# Substitutions in an antibody Fv against an insect acyl-CoA-binding protein

The target, a putative acyl-CoA-binding protein from Neoptera, had this sequence: MHVITLKEKFRWAAENVKNLKEKPNEDELLEIYALYKQAEFGDCNNPQPNFLDFIGIAKWLSWNSKKGLPSENAMEEYIKHTEAIVKKYGLKE

The starting antibody Fv had this sequence: VH: EVKLVESGGGLVQPGGSLKLSCATSGFTLSKADSYWVRQNSEKRLEWVAFIVRFGDLTFYADIVKGRFTISRDNAKNTLYLQMSRLKSEDTAMYYCTRLSLLFSLDLDLESLLEDWGQGTLVTVSA VL: DIQMTQTTSSLSASLGDRVTISCRASQDISDKLNWYQQKPDGTVKLLIFYASKLESGVPSRFSGSGSGTDYSLTISNLEQEDIATYFCQQGGSNPATFGGGTKLEIL

Predicted starting complex, target first:
């Protein structure tokens, strides 16, 4: 009997967000983007992007807001938020 | 349903001013980044100004910097473009747009101009 | 700024034809390429995002392809309503920049 690991649940959640019926709002997208980056790469060490790159700035700020969150905690939060998103928007078949 | 409706265009002489409005509905204006994009007489699309949701930061194309001001009134759900010292090269159809973010397959984020208004024509002519 | 080039400014085709419109970026944009349709009345709608994904409500006869710096929009089984100008736009960095457009006329 195989017990599903935290990392396996995290990977499945990441696949599910690619297969939503409807697009999440930008706050939801940035939150799960930030949690994904924190879980995979830890604290953001990138310099702030060029001021005209406001998408890059939004991504950088959201990732930095997770500074200090351990990888396993970020995975748990990612799964929680993506499960709520899947419930809200539904999955494609 | 997301809607954007531009108004305030018209005929103006060089050196004049106009204020464009973009009435929005179907989304929260304060939580979205927005562009003004224009289509010039040669049919090229070019960005003019954008305003980001964080801190209401504003950015302008070099050719309009110092002459145009983008702003928004969240209570009225309205985006504005104040244009001053207008030149003949400012003649264009002006669109307001809503920027959206989407995941790529590798879970990066891409920006796109998902929603466009119908446009309002500005003609600068002597 | 990233420059976007559509070398073909206009195309003519017949109803039912398949056409391909090309777009080139001045640098790798990692599939962050969007396509827009501008109808003759000036209205603009998103068709394709992230190089190949259809926006909701867009007919499946539209498709996008490409990678790196080179991208294409393909329209199969052309219909009268497809008379429009098609623009590419890179979404990889701000500011947004657009190709010069390709006007499609149906004979």
């Amino acid at each position: 009997m195989h017990v599903i690991t935290l990392k396996e649940k995290f990977r499945w959640a990441a696949e599910n967000v690619k297969n939503l019926k409807e697009k999440p709002n930008e706050d939801e997208l940035l939150e799960i983007y930030a949690l994904y980056k924190q879980a995979e790469f830890g604290d953001c060490n990138n310099p702030q992007p060029n001021f005209l790159d406001f998408i890059g700035i939004a991504k950088w700020l959201s990732w930095n807001s997770k500074k200090g969150l351990p990888s396993e905690n970020a995975m748990e939060e990612y799964i929680k938020h993506t499960e709520a998103i899947v419930k809200k928007y539904g999955l494609k078949e | 349903e997301v809607k954007l409706v531009e108004s305030g265009g018209g005929l103006v002489q060089p050196g004049g001013s106009l204020k464009l409005s973009c009435a929005t509905s179907g989304f929260t204006l304060s939580k979205a980044d927005s562009y003004w994009v224009r289509q010039n007489s040669e049919k090229r699309l070019e960005w003019v100004a954008f305003i980001v949701r964080f801190g209401d930061l504003t950015f302008y194309a070099d050719i309009v910097k110092g002459r145009f001001t983008i702003s928004r009134d969240n209570a009225k759900n309205t985006l504005y473009l104040q244009m001053s010292r207008l030149k003949s090269e400012d003649t264009a159809m002006y669109y307001c747009t809503r920027l959206s973010l989407l995941f790529s397959l590798d879970l990066d984020l891409e920006s796109l101009l998902e929603d466009w208004g119908q446009g309002t024509l500005v003609t600068v002519s002597a | 700024d990233i420059q976007m080039t559509q070398t073909t400014s206009s195309l003519s085709a017949s109803l039912g034809d398949r056409v391909t419109i090309s777009c080139r970026a001045s640098q790798d944009i990692s599939d962050k390429l969007n396509w827009y349709q501008q109808k003759p009345d000036g209205t603009v709608k998103l068709l394709i995002f992230y190089a190949s994904k259809l926006e909701s409500g867009v007919p499946s006869r539209f498709s996008g392809s490409g990678s790196g710096t080179d991208y294409s929009l393909t329209i199969s089984n052309l219909e009268q309503e497809d008379i429009a100008t098609y623009f590419c736009q890179q979404g990889g960095s701000n500011p947004a920049t657009f190709g010069g457009g390709t006007k499609l006329e149906i004979l």

All structures and outcomes here are predictions from a structural model, plausible but never verified by experiment. Antibody residues are marked HC (heavy chain) or LC (light chain), and unmarked residues belong to the target. Numbering is sequential along each chain.

The site had two parts. CDR-H3 lay across a helical surface that included Ala14, Leu29, Leu30, Tyr33, Tyr36 and Ile55, bordered by the charges of Lys18, Lys23, Glu26 and Lys59. Beside it, Phe51, Leu52, Asp53 and Phe54 met mainly CDR-H2 and CDR-L3. Each mutant was built on, and compared with, the working design: the best found up to that point.

## HC Phe103Met + Asp106Pro + Leu107Gly

HC Phe103 packed against Leu29, Ile32 and Tyr33, HC Leu107 lay against Ala14, Lys18 and Tyr36, and HC Asp106 had no stable partner. The mutant ranked better and became the working design.

HC Pro106 took over the contacts of HC Leu107, whose glycine replacement only grazed the target, while HC Met103 reached Val17. HC Leu101 gained a backbone hydrogen bond to Lys23, and packing around Phe54 shifted. Proline restricts a backbone and glycine frees it, so together they may have reseated the loop.

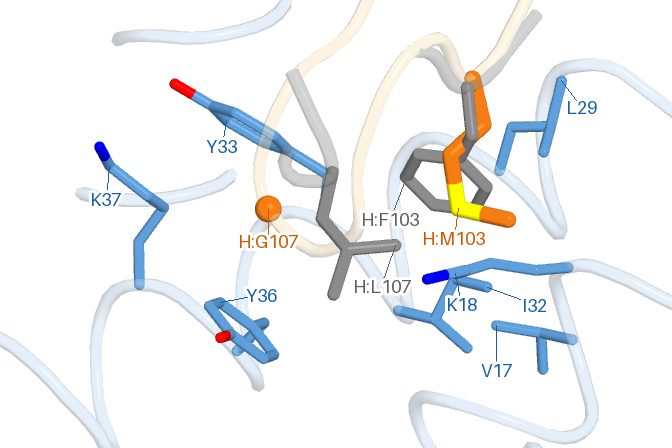
HC Phe103Met and Leu107Gly near Val17, Leu29, Tyr33 and Tyr36, with old side chains gray, new ones orange and target residues blue. In every panel, a dashed line is a polar contact in that particular model; the text follows the consensus of the predictions, so the two can differ.

## HC Phe50Tyr + Pro106Ala + Leu109Glu

HC Phe50 touched Phe54, and HC Pro106 sat against Ala14, Lys18 and Tyr36. HC Leu109 packed among Leu29, Leu30, Tyr33 and Lys59, its backbone hydrogen-bonded to that lysine. This combination ranked far worse.

The model could not place it reliably on the target. Burying a carboxylate among nonpolar side chains is costly, making HC Leu109Glu a suspect, though losing the proline may also have mattered.

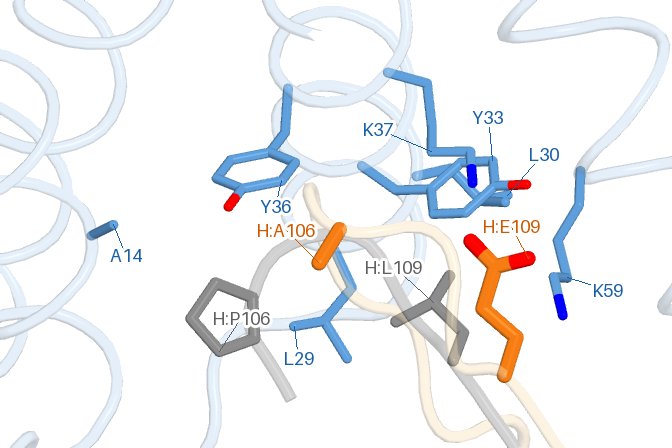
HC Leu109Glu and Pro106Ala, overlaid on the working design's pose, near Ala14, Leu30, Tyr33 and Lys59.

## HC Leu57Ile + Ser100Asn + Gly107Phe

HC Leu57 rested on Phe54. HC Ser100 only brushed Lys23 and Glu26, as HC Gly107 did Tyr33, Tyr36 and Lys37. The result ranked far worse.

HC Phe107 packed on Tyr36, HC Ile57 lost hold of Phe54, and HC Asn100 remained peripheral. The ring may have been too bulky for the loop's tip, with the lost packing adding to the cost.

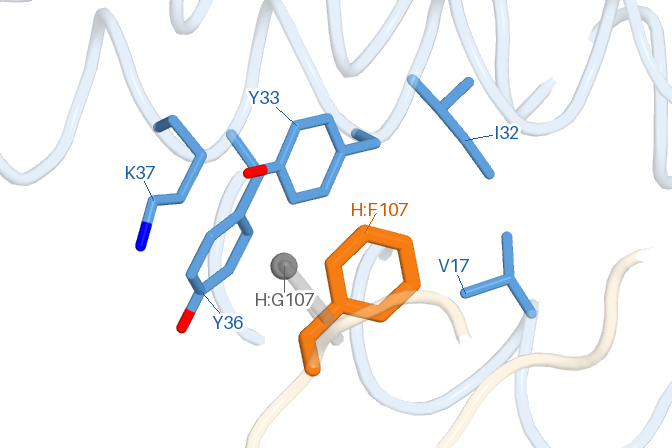
HC Gly107Phe beside Tyr33, Tyr36 and Lys37.

## HC Leu99Gln + Met103Ile + LC Pro95His

HC Leu99 skimmed Glu26, HC Met103 contacted Val17, and LC Pro95 had no lasting contact. Together the substitutions ranked worse.

HC Ile103 kept Val17 and added Leu29, LC His95 reached Phe54, and HC Gln99 grazed Ile55. These contacts did not explain the decline; removing a proline that shaped CDR-L3 was one possible cause.

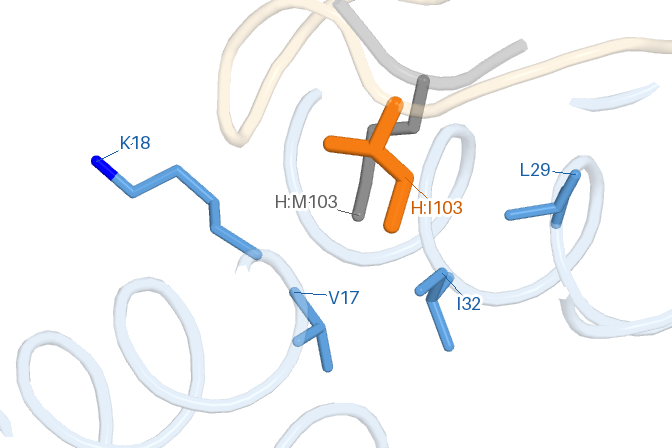
HC Met103Ile near Val17, Leu29 and Ile32.

## HC Asp33Met + Phe50Trp + Leu109Asn

HC Asp33 lay at the fringe of Phe54 and Ile55, HC Phe50 packed on Phe54, and HC Leu109 filled the space by Leu29, Leu30, Tyr33 and Lys59. The mutant ranked far worse.

No dependable binding mode emerged. Asparagine is uncharged but polar, so it probably suited the leucine's greasy surroundings poorly. The two enlarged side chains could also have crowded Phe54.

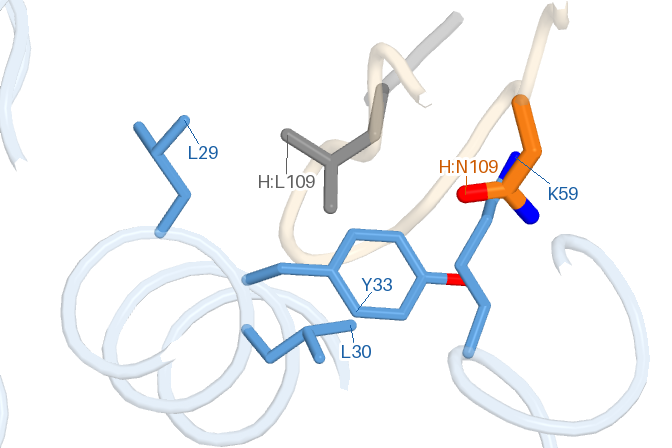
HC Leu109Asn, superimposed on the working design's pose, among Leu29, Leu30, Tyr33 and Lys59.

## HC Leu101Tyr + Ser111Gly + LC Asn94His

HC Leu101 packed on Glu26, Leu30 and Ile55 and made backbone hydrogen bonds to Lys23 and Glu26. HC Ser111 touched Ile55, and LC Asn94 hydrogen-bonded to the backbone of Leu52. This set ranked worse.

HC Tyr101 kept the packing and reached Ala58, but both backbone bonds disappeared. HC Gly111 scarcely met Ile55, and LC His94 traded its bond for packing on Asp53. The larger ring may have nudged CDR-H3 out of position.

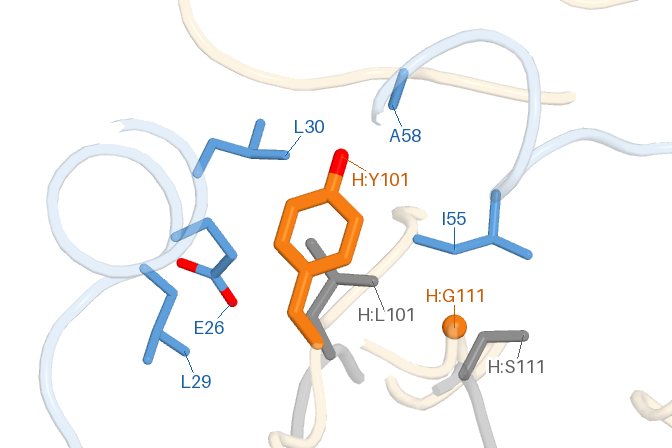
HC Leu101Tyr and Ser111Gly near Glu26, Leu30, Ile55 and Ala58.

## HC Ser111Leu + LC Ser93Tyr

HC Ser111 sat against Ile55, while LC Ser93 lightly touched Asp53. The pair ranked worse than the working design.

HC Leu111 still packed on Ile55, and LC Tyr93 found no steady partner. Nearby, HC Leu109 lost its contact with Leu29 and its backbone bond to Lys59, suggesting that the added bulk displaced a well-seated neighbor.

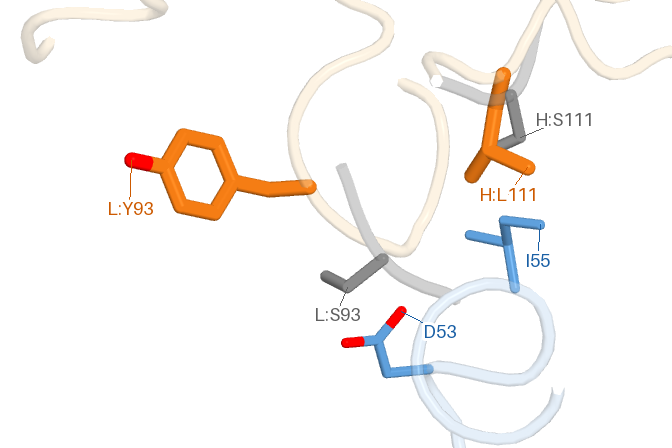
HC Ser111Leu and LC Ser93Tyr with Asp53 and Ile55.

## HC Ser100Thr + Leu102Val

Both residues were peripheral, HC Ser100 near Lys23 and Glu26 and HC Leu102 near Lys23. The mutant ranked better, and both substitutions were carried forward.

The contacts stayed just as light and offered no explanation. Threonine and valine branch close to the backbone and favor extended conformations, so they may have steadied the loop around HC Leu101.

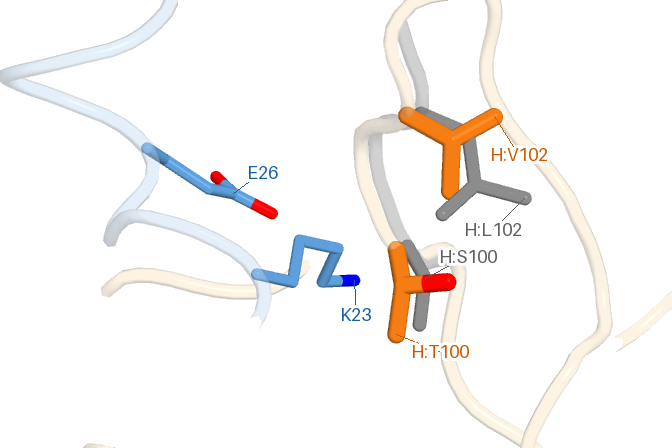
HC Ser100Thr and Leu102Val next to Lys23 and Glu26.

## HC Arg53Thr + Gly107Ala

HC Arg53 formed a salt bridge with Glu26, and HC Gly107 hovered by Tyr33, Tyr36 and Lys37. Changing both gave a design that ranked worse.

HC Ala107 gained packing on Tyr36, but the short, neutral HC Thr53 no longer engaged the target. The missing salt bridge was the likelier cause, although neither substitution was tested alone.

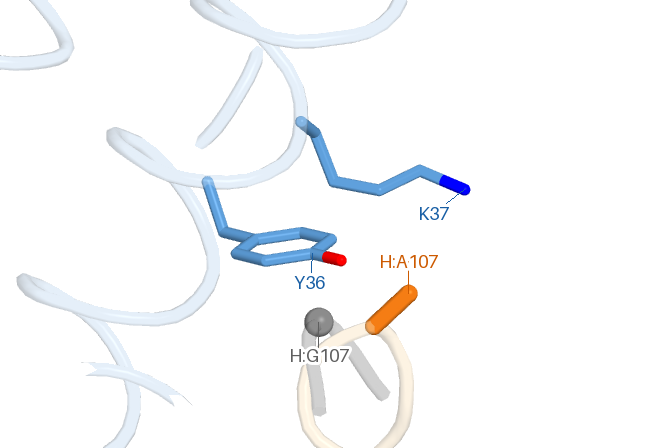
HC Gly107Ala beside Tyr36 and Lys37.

## HC Phe50Met + Phe59Trp

HC Phe50 contacted Phe54, and HC Phe59 spanned Phe51, Leu52 and Phe54. The ranking was essentially unchanged, so the working design stayed.

HC Met50 preserved the contact with Phe54, while HC Trp59 touched only Leu52. This patch apparently did not need a precise aromatic fit.

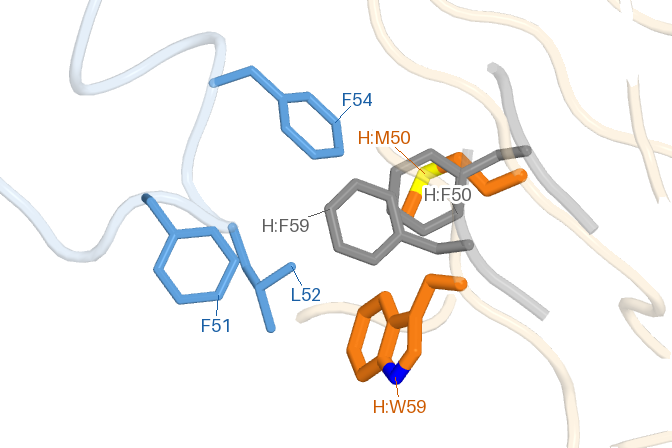
HC Phe59Trp and Phe50Met against Phe51, Leu52 and Phe54.

## HC Phe59Thr + LC Asn94Trp

HC Phe59 covered Phe51, Leu52 and Phe54, while LC Asn94 packed on Leu52 and hydrogen-bonded to its backbone. The mutant ranked about the same and was not kept.

HC Thr59 only brushed Leu52, and LC Trp94 packed there without the hydrogen bond. Either the tryptophan compensated, or the lost contacts had contributed little.

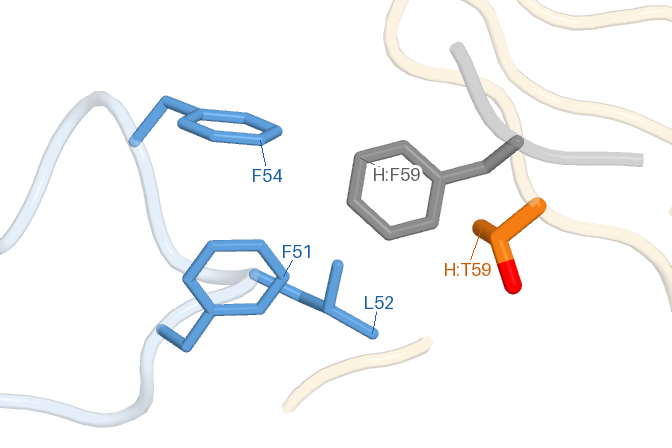
HC Phe59Thr near Phe51, Leu52 and Phe54.

## HC Phe50Tyr + Phe59Glu + Ser111Asp

The two HC phenylalanines shared Phe54, with HC Phe59 also on Phe51 and Leu52, and HC Ser111 touched Ile55. This mutant ranked roughly level with the working design, which was retained.

HC Tyr50 lost its contact, HC Glu59 kept only Leu52, and HC Asp111 remained on Ile55. HC Leu57 shifted to Phe51 and Leu52 while HC Arg53 met Phe54, so neighbors seemed able to fill in. HC Phe50Tyr therefore looked less responsible for its earlier poor showing.

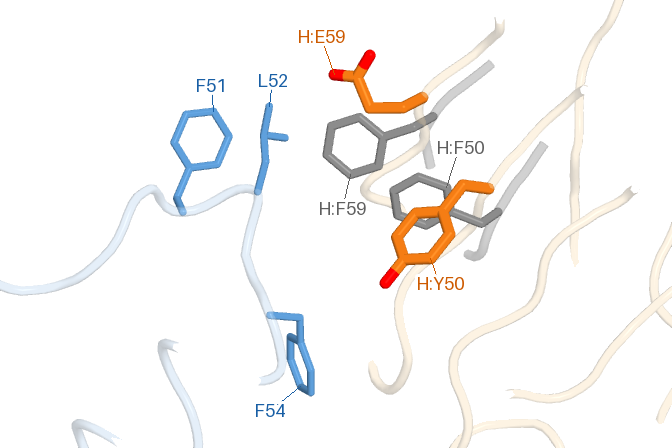
HC Phe59Glu and Phe50Tyr beside Phe51, Leu52 and Phe54.

## HC Asp33Glu + Leu99Ile + Pro106Ala

HC Asp33 grazed Phe54, HC Leu99 had no persistent contact, and HC Pro106 nestled against Ala14, Lys18 and Tyr36. The three substitutions ranked far worse.

HC Glu33 and HC Ile99 both packed on Phe54, and salt bridges appeared from HC Arg53 to Asp27 and from LC Glu55 to Lys23. HC Ala106, however, kept only a faint touch on Lys18. Losing the proline's packing and rigidity probably outweighed those gains.

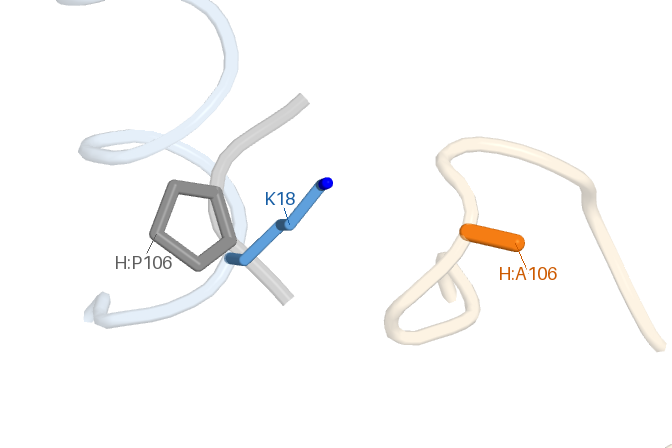
HC Pro106Ala near Lys18, with the working design overlaid on the mutant's pose.

## HC Phe59Pro + Leu109Gly + LC Asn94Asp

HC Phe59 and LC Asn94 both met Leu52, the former also touching Phe51 and Phe54. HC Leu109 sat among Leu29, Leu30, Tyr33 and Lys59. The mutant ranked far worse.

Its position on the target was left uncertain, as with both earlier replacements of HC Leu109. Glycine would leave that hydrophobic space empty, though proline could also have distorted the CDR-H2 strand.

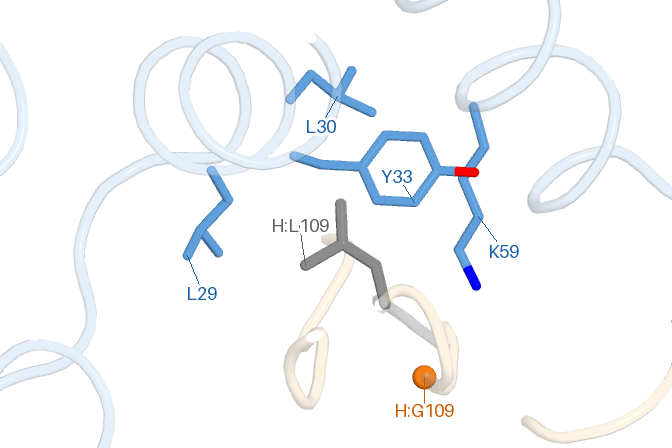
HC Leu109Gly with Leu29, Leu30, Tyr33 and Lys59.

## HC Pro106Glu + Gly107Tyr + Asp108Val

HC Pro106 packed on Ala14, Lys18 and Tyr36, HC Gly107 made only glancing contacts, and HC Asp108 paired with Lys59. Replacing all three ranked far worse.

HC Glu106 kept the packing and formed a salt bridge with Lys18, but approached the like charge of Glu15. HC Tyr107 reached Tyr36 and Phe41, HC Val108 lost Lys59, and HC Met103 left Val17. Repulsion, an altered loop shape and the broken charge pair could all have contributed.

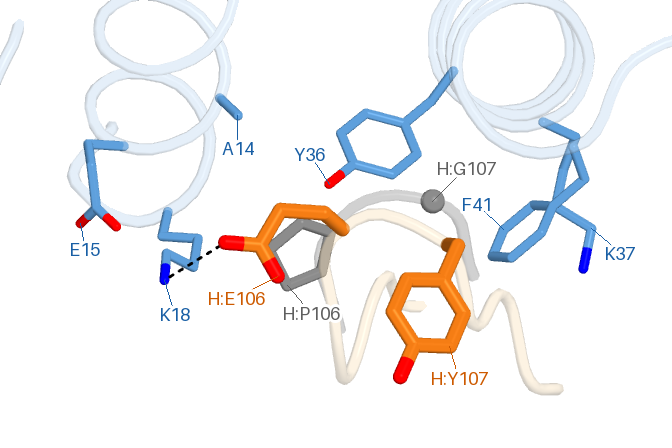
HC Pro106Glu and Gly107Tyr near Glu15, Lys18, Tyr36 and Phe41.

## HC Val102Gln + Met103Val + Asp108Ile

HC Val102 brushed Lys23, HC Met103 packed on Val17 and Ile32, and HC Asp108 formed its salt bridge with Lys59. The outcome was a design that ranked worse.

HC Gln102 stayed peripheral, the shorter HC Val103 reached only Val17, and HC Ile108 had no stable partner. A new hydrogen bond from HC Thr100 to Lys23 apparently could not repay the lost packing and salt bridge.

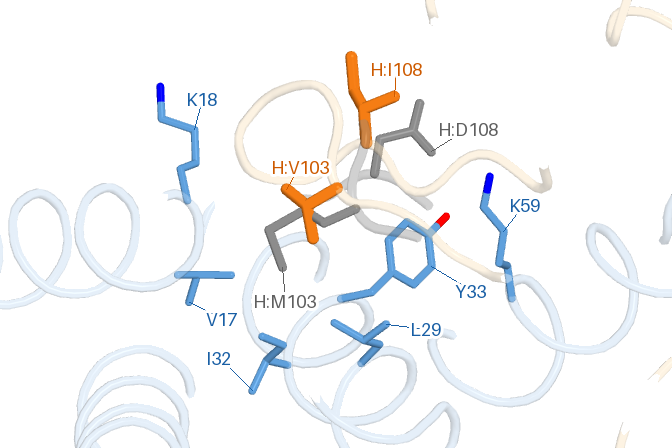
HC Met103Val and Asp108Ile with Val17, Ile32 and Lys59.

## HC Val52Asn + Gly107Ser + LC Asn94Ile

HC Val52 packed on Phe54, HC Gly107 skirted Tyr33, Tyr36 and Lys37, and LC Asn94 held Leu52 through packing and a hydrogen bond to its backbone. The mutant ranked better and became the working design.

HC Asn52 withdrew from the target, HC Ser107 packed on Tyr36, and LC Ile94 gave up the hydrogen bond but packed on both Leu52 and Asp53. Serine may have added contact without crowding, and isoleucine plausibly suited the nonpolar Leu52, but their contributions were not separated.

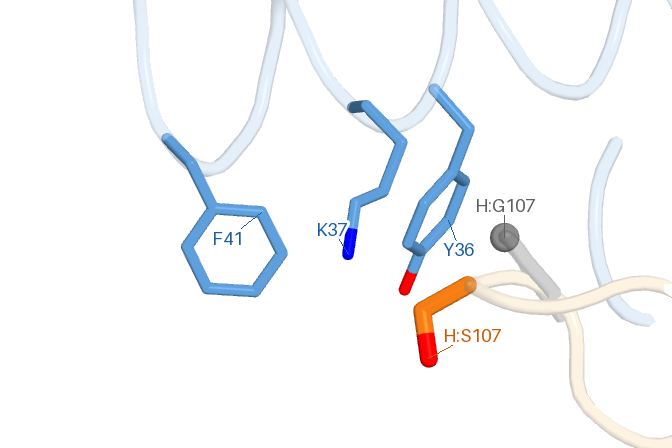
HC Gly107Ser beside Tyr36, Lys37 and Phe41.

## The final design

That mutant was the best overall. It ranked far better than the start and had a confidently predicted interface, carrying HC Val52Asn + Ser100Thr + Leu102Val + Phe103Met + Asp106Pro + Leu107Ser + LC Asn94Ile.

Its sequence was: VH: EVKLVESGGGLVQPGGSLKLSCATSGFTLSKADSYWVRQNSEKRLEWVAFINRFGDLTFYADIVKGRFTISRDNAKNTLYLQMSRLKSEDTAMYYCTRLTLVMSLPSDLESLLEDWGQGTLVTVSA VL: DIQMTQTTSSLSASLGDRVTISCRASQDISDKLNWYQQKPDGTVKLLIFYASKLESGVPSRFSGSGSGTDYSLTISNLEQEDIATYFCQQGGSIPATFGGGTKLEIL

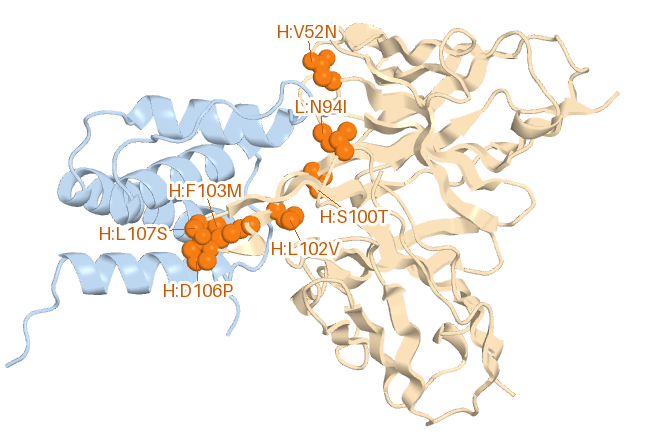
The final complex, with the target pale blue, the antibody pale orange and side chains that differ from the start as orange spheres.

## What the predictions favored

Substitutions always came in groups, so these preferences were inferred from patterns. CDR-H3 appeared to carry the interface. The predictions favored leucine at HC 109, among Leu29, Leu30 and Tyr33, and proline at HC 106, against Ala14, Lys18 and Tyr36; every mutant replacing either ranked far worse. They also favored leucine at HC 101, flexible methionine at HC 103, beta-branched residues at HC 100 and 102, and small side chains at HC 107 and 111.

At the rim, the preferred designs paired HC Asp108 with Lys59 and HC Arg53 with Glu26. The patch from Phe51 to Phe54 was more forgiving, accepting several side chains at HC 50 and 59, with isoleucine a good candidate at LC 94.

The predictions argued against polar residues or glycine at HC 109, aromatic rings at HC 107, and giving up the rim's salt bridges, even where the same mutant added packing elsewhere.